User: How does this nanobody sit on its target, a bacterial helicase-related protein?

Target: MIELLTKKHPKEKVLVFSQFADTVRYLERRLKGAGVNAMAAVSGDTSDPTSFAWRFSPGSNNKRDKIKIAEELRVLIATDVLSEGQNLQDGAILVNYDLP

Starting nanobody: QVQLQESGGGLVQAGGSLTLSCAVSGLSVRSLEVGWFRQAPGKEREFVAAIAGPAGIKYYTDSVKGRFTISRDNAKNTVFLQMNSLKPEDTAVYYCAAHASEETRLRPRPSDMDYWGQGTQVTVSS

Here is the predicted structure of the unmutated complex.
């Protein structure tokens, strides 16, 4: 995971999906500890998941004028709470973390 | 052996609608990136739309946004492309393609795809 985000896709927007909230929290802690910046995690417990979708995907949500560069996310770690009703189409890479 | 079989192509007048189907065997559509590409005569194969992974993330090329909708039926292991407000420039052979990977591109190139269907002709008359 760290090599994928830092070496393979160092500048591309990456959406990391897991169906398990504990996995999402684990990944957030580990990747922050590894120095991955411009990153956030979203699960069913997250208030206002739409704001994270806008920060990750401001172009496709027509929010470019509202989202500052410093607020823009490159990496979004999410459960399926974002897969329905949110536009994440600025994303370039999807990682299905739960797949074998 | 992953196999893809398209259906639903045909002749339609401008402004009309068609639904394409891609029946997938060998792997679950939930574990794939499944997309539609199209190729007009004399042109390169171009990306149209895709649906990817367990989350079902959808992406469309700009020229079809608002007119085309990709979806899937996991029980039938089938991906659909609903094409509305069709234009003559949508005339092409439409291909279903898939990539079986834990890591996928949301805007796949033809070279990223591992499996291809045979294609189905869509002709939009003016």

Reply: CDR3 runs along a target strand and the adjoining loop, with Glu102, Thr104 and Leu106 pairing backbone to backbone with target Asn96, Leu94 and Ala92. Binder Glu103 and Arg105 form salt bridges with target Lys8 and Glu12, while CDR2 rests on target Phe17 and Ser83. Numbering is sequential along each chain. All structures and binding changes here are predictions, not measurements.

User: What do Y59M in CDR2 and T104I in CDR3 do?

Reply: They give a better predicted binder, which becomes the current lead. Met59 settles against target Gln89, which tyrosine only grazes, and Ile104 adds nonpolar contact with target Leu94. Either mutation could be responsible.

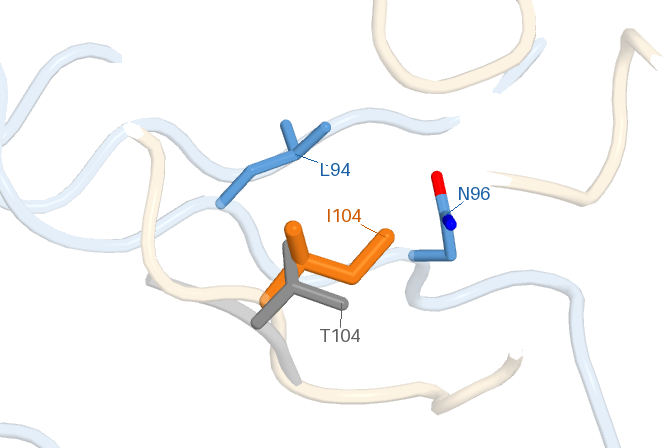
T104I beside target Leu94 and Asn96, with the old side chain gray, the new orange and the target blue. Here and below, any dashes link polar atoms that lie close in one sampled model; a bond that most other predictions lack is treated as absent in the text.

User: What about E103I with I104Q?

Reply: Predicted binding is about level, so the lead stays. Ile103 still touches target Leu4 but gives up bonds to Lys8 and His9. Binder Gln104 trades packing on target Leu94 for a hydrogen bond to Asn96, so gains and losses may cancel.

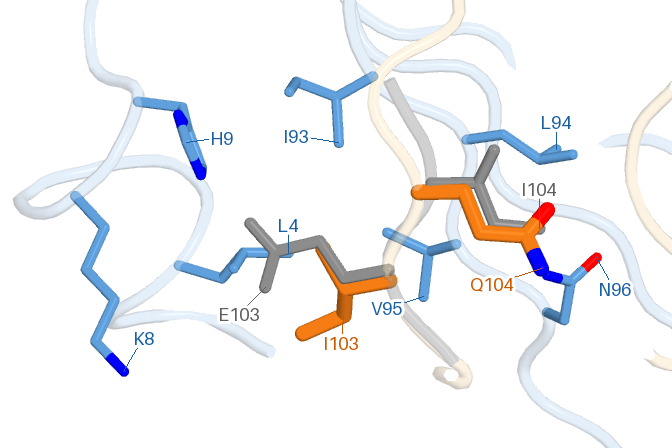
E103I and I104Q near target Leu4, Lys8, His9 and Asn96.

User: And E103I with I104T?

Reply: This variant is a poorer predicted binder. Ile103 again forfeits its polar contacts, and Thr104 holds only the backbone bond to target Leu94. It differs from the previous variant only at 104, suggesting that glutamine's reach to target Asn96 helps.

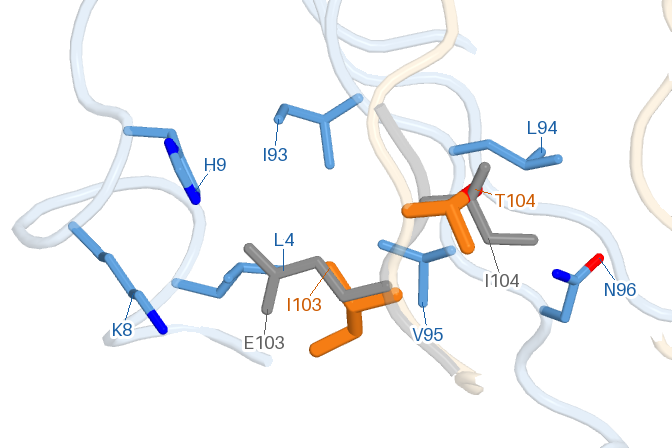
E103I and I104T near target Leu4, Leu94 and Val95.

User: How do G56R, E102R and I104Q fare?

Reply: The result is a better predicted binder and the new lead. Arg102 keeps the strand pairing and bonds to the backbone of target Tyr97 and Leu99, plausibly because its long side chain donates hydrogen bonds, as glutamate cannot. Gln104 bonds to target Asn96, while binder Arg56 finds no lasting partner.

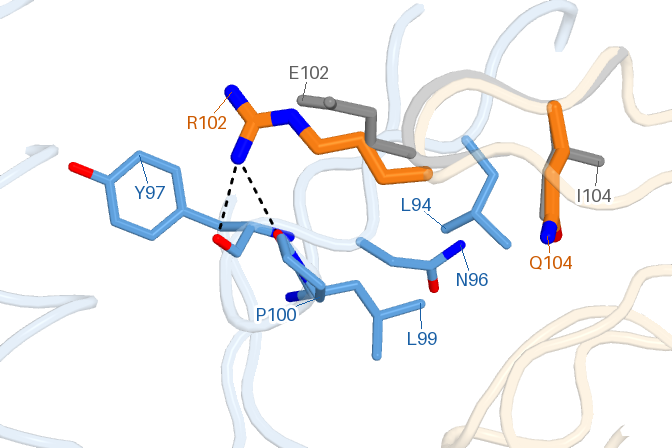
E102R and I104Q near target Asn96, Tyr97 and Leu99.

User: What comes of M59H with R102L?

Reply: A far poorer predicted binder. Leu102 lies against target Leu99 and Pro100 but cannot make arginine's hydrogen bonds to that loop. His59 leans on target Gln89, and its share is unclear.

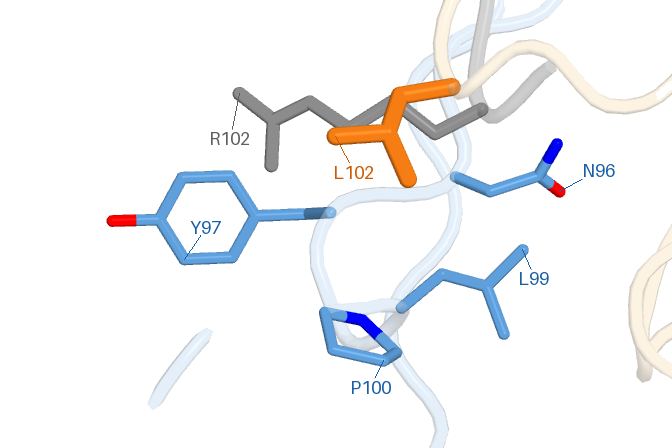
R102L near target Tyr97, Leu99 and Pro100.

User: And R102F with Q104N?

Reply: This too is a far poorer predicted binder. Phe102 spreads across target Met1, Leu4 and Val95 through Tyr97 without bonding to the loop, and the shorter Asn104 misses target Asn96. Added packing apparently cannot replace those hydrogen bonds.

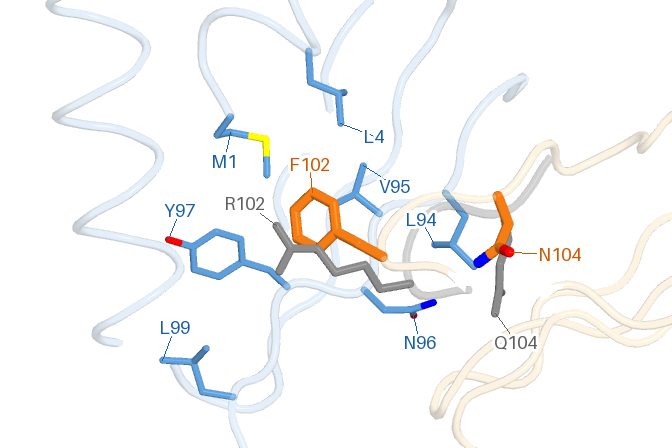
R102F and Q104N near target Met1, Leu4, Asn96 and Tyr97.

User: What about G53S and P54S in CDR2?

Reply: They make a much poorer predicted binder. Ser53 gains a hydrogen bond to target Asn96, but Ser54 leaves proline's place on target Asn96 and Leu99 for Phe17. Binder Ser31 also loses target Leu99. Glycine and proline may help set CDR2's shape.

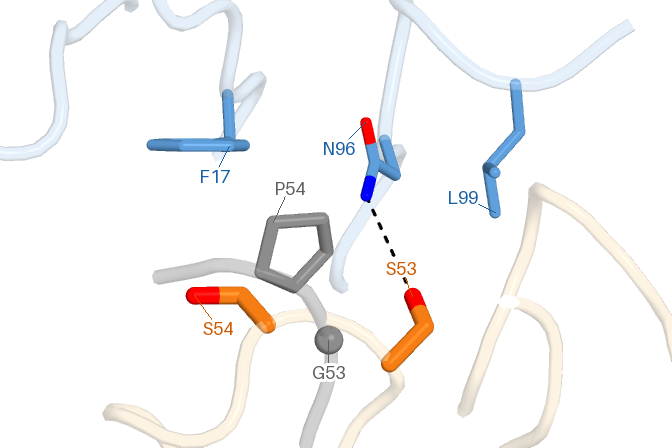
G53S and P54S near target Phe17, Asn96 and Leu99.

User: How about R30Y in CDR1 with I57F in CDR2?

Reply: Predicted binding hardly moves, and neither is kept. Phe57 retains isoleucine's partners and adds target Phe17 and Leu88, while binder Tyr30 makes no stable contact. The contacts do not explain why broader packing brings no gain.

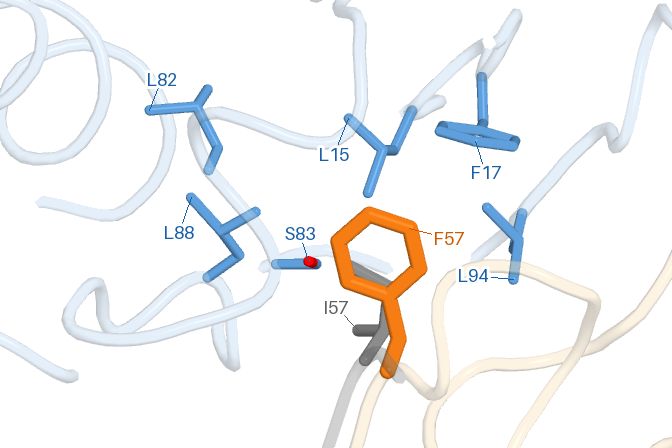
I57F among target Leu15, Phe17, Ser83, Leu88 and Leu94.

User: What happens with M59Y, E103I and Q104I?

Reply: Together they yield a far poorer predicted binder. Tyr59 meets target Gln89, and the isoleucines touch target Leu4 and Leu94, but side-chain bonds to target Lys8, His9 and Asn96 disappear. Losing them all at once may be too costly.

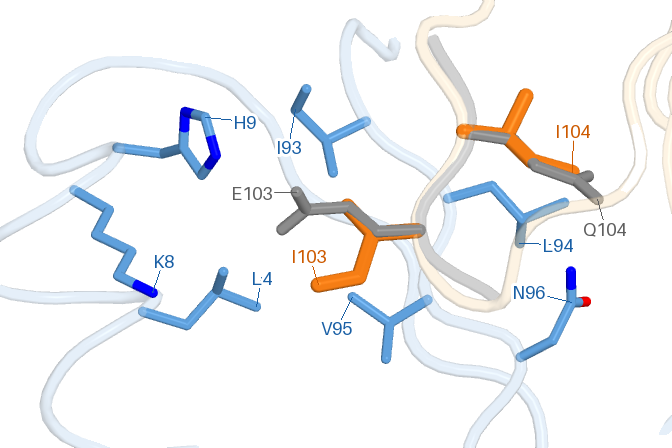
E103I and Q104I near target Lys8, His9, Leu94 and Asn96.

User: And R30T, P54S and A55G?

Reply: The variant is a much poorer predicted binder. Ser54 loses proline's packing on target Asn96 and Leu99, and Gly55 lets go of target Phe17 and Ser83. Thr30 merely brushes the target. A loosened CDR2 seems the likely cause.

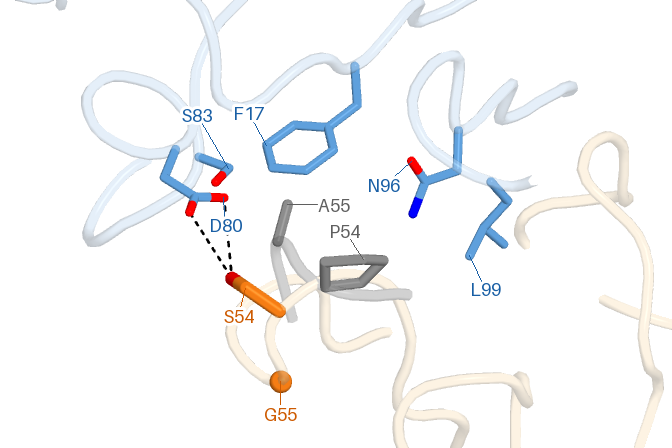
P54S and A55G near target Phe17, Ser83, Asn96 and Leu99.

User: What does A55T with R102S give?

Reply: Another far poorer predicted binder. Ser102 keeps the strand pairing but seems too short to bond to the target loop. Thr55 gains contact with target Leu94 and loses its backbone bond to Ser83, so both mutations may contribute.

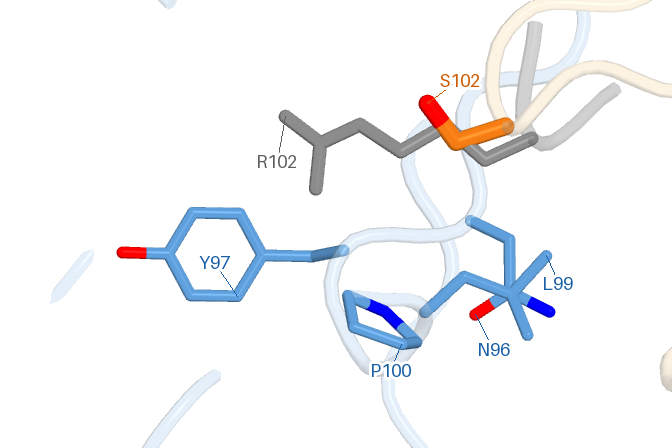
R102S near target Asn96, Tyr97 and Leu99.

User: How do A52L and E103I fare?

Reply: This is a better predicted binder, and it becomes the current lead. Leu52 reaches target Leu94, which alanine scarcely meets. Ile103 exchanges bonds to target Lys8 and His9 for nonpolar contact with Leu4 and Val95. Earlier variants carrying E103I show no gain, so Leu52 or the combination may be what matters.

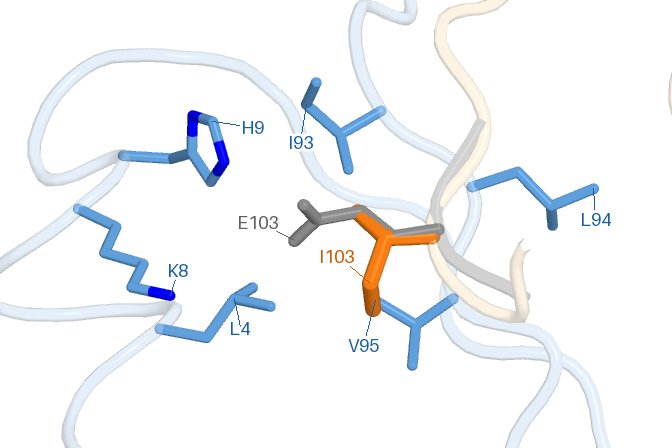
E103I near target Leu4, Lys8, His9 and Val95.

User: What about R102E with Q104T?

Reply: Restoring these starting residues makes a far poorer predicted binder. The strand pairing survives, but side-chain bonds to target Asn96 and the Tyr97 backbone go, as does binder Arg105's salt bridge. Pairing alone appears insufficient to match the lead.

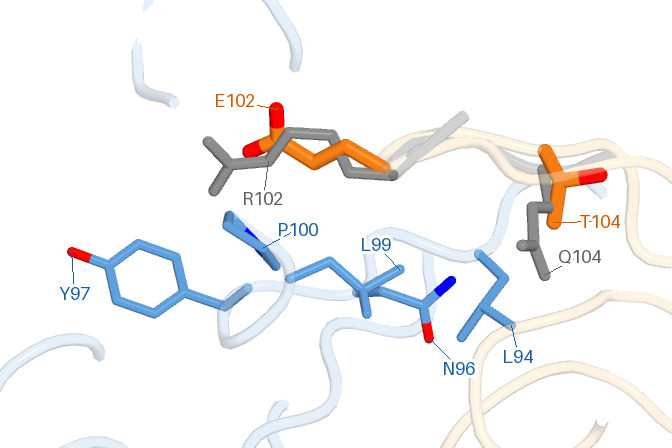
R102E and Q104T near target Leu94, Asn96 and Tyr97.

User: And R30F with M59S?

Reply: It is a comparable predicted binder, so the lead stands. Phe30 has no settled partner, and Ser59 largely withdraws from target Gln89, which bonds to binder Tyr60's backbone instead of Lys65. Packing at 59 seems dispensable.

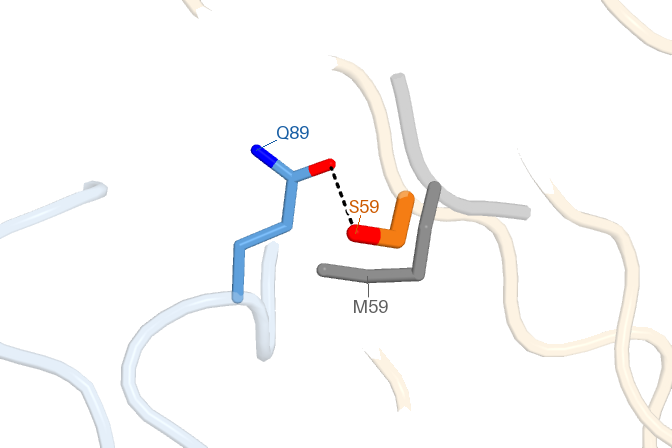
M59S beside target Gln89.

User: What comes of S31G, R102S and Q104F?

Reply: The three make a far poorer predicted binder. Gly31 in CDR1 loses serine's contact with target Leu99, and Ser102 no longer reaches the backbone of target Tyr97. Phe104 rests against target Leu94, but its ring cannot make glutamine's hydrogen bond to target Asn96. Any of these losses could contribute.

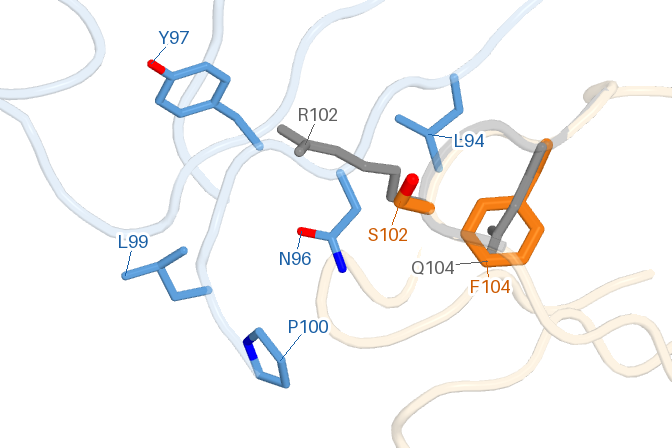
R102S and Q104F near target Leu94, Asn96, Tyr97 and Leu99.

User: What do S31T and M59Y do?

Reply: They leave predicted binding essentially unchanged and are not carried forward. Thr31 touches target Leu99 as serine does, and Tyr59 takes methionine's place against target Gln89.

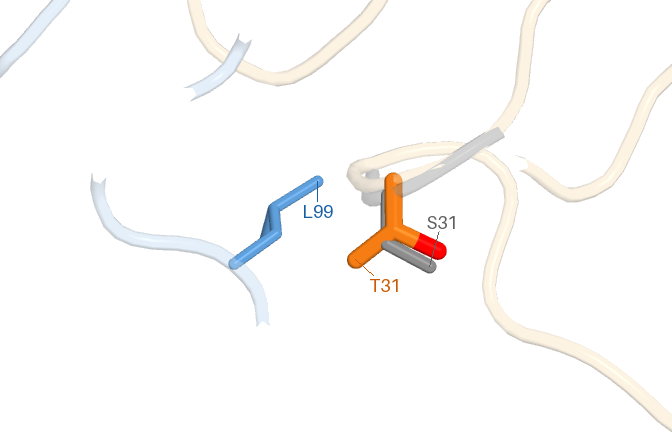
S31T beside target Leu99.

User: How about P54T with M59W?

Reply: That pair gives a much poorer predicted binder. Trp59 adds contact with target Leu94, but Thr54 loses proline's seat on target Asn96 and Leu99, and binder Ala55 no longer bonds to target Ser83. This again suggests that proline organizes CDR2.

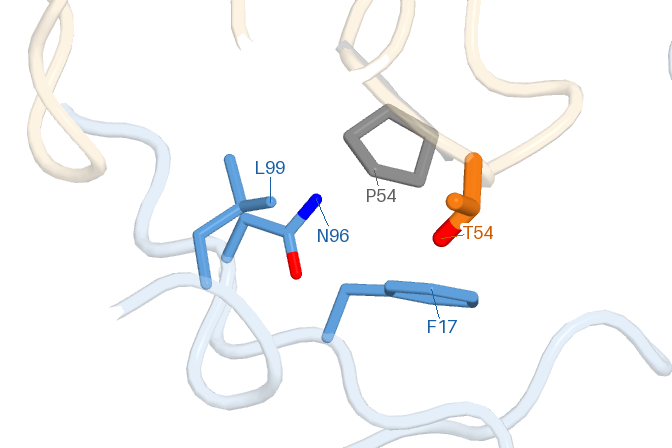
P54T near target Phe17, Asn96 and Leu99.

User: And G53L with L106V?

Reply: The outcome is a poorer predicted binder. The shorter Val106 keeps its backbone bond to target Ala92 but no longer reaches Ile93 or Leu94. Binder Leu53 adds no real contact and might strain its loop.

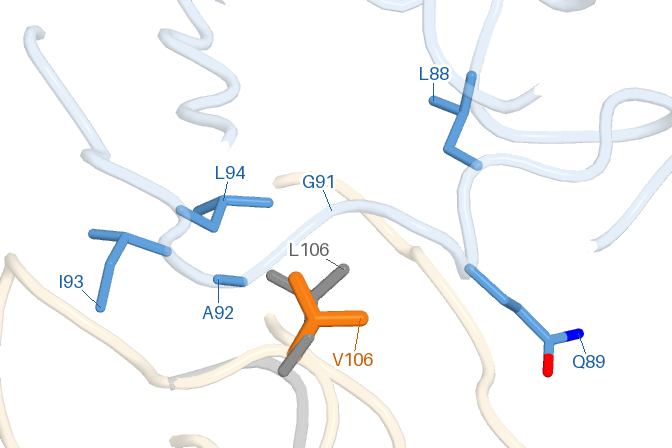
L106V near target Gly91, Ala92, Ile93 and Leu94.

User: Which design comes out best overall?

Reply: The lead carrying A52L, G56R, Y59M, E102R, E103I and T104Q. It is a far better predicted binder than the start, with a confidently modelled interface.

Final nanobody: QVQLQESGGGLVQAGGSLTLSCAVSGLSVRSLEVGWFRQAPGKEREFVAAILGPARIKMYTDSVKGRFTISRDNAKNTVFLQMNSLKPEDTAVYYCAAHASRIQRLRPRPSDMDYWGQGTQVTVSS

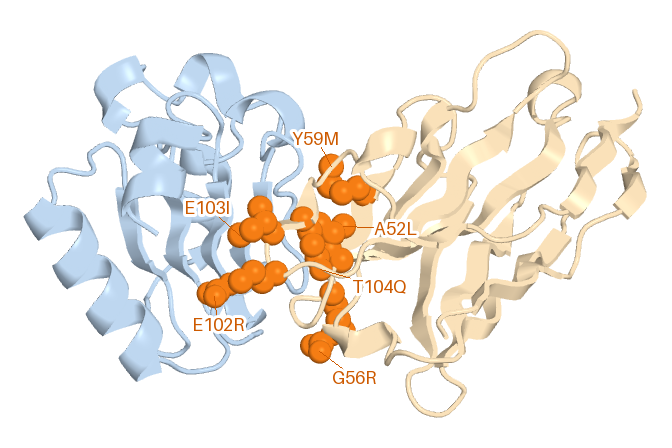
The final complex, with the target pale blue, the binder pale orange and side chains that differ from the start as orange spheres.

User: What does this target want from a binder?

Reply: The predictions favor a CDR3 paired along target Ala92 to Asn96, with long hydrogen-bonding side chains at 102 and 104: arginine for the target's Tyr97 backbone and glutamine for its Asn96. Nonpolar side chains fill in around them, Ile103 against target Leu4 and Val95, and binder Leu52, Ile57 and Leu106 around target Leu94. Binder Pro54 and Ala55 seat CDR2, and Arg105 pairs with target Glu12.

Binder positions 30 and 59 look tolerant, and extra bulk at 57 shows no benefit. The predictions disfavor variants that replace Arg102, Gln104, Gly53, Pro54 or Ala55, or shorten Leu106. Because the mutations come in groups, most of these individual roles remain inferences.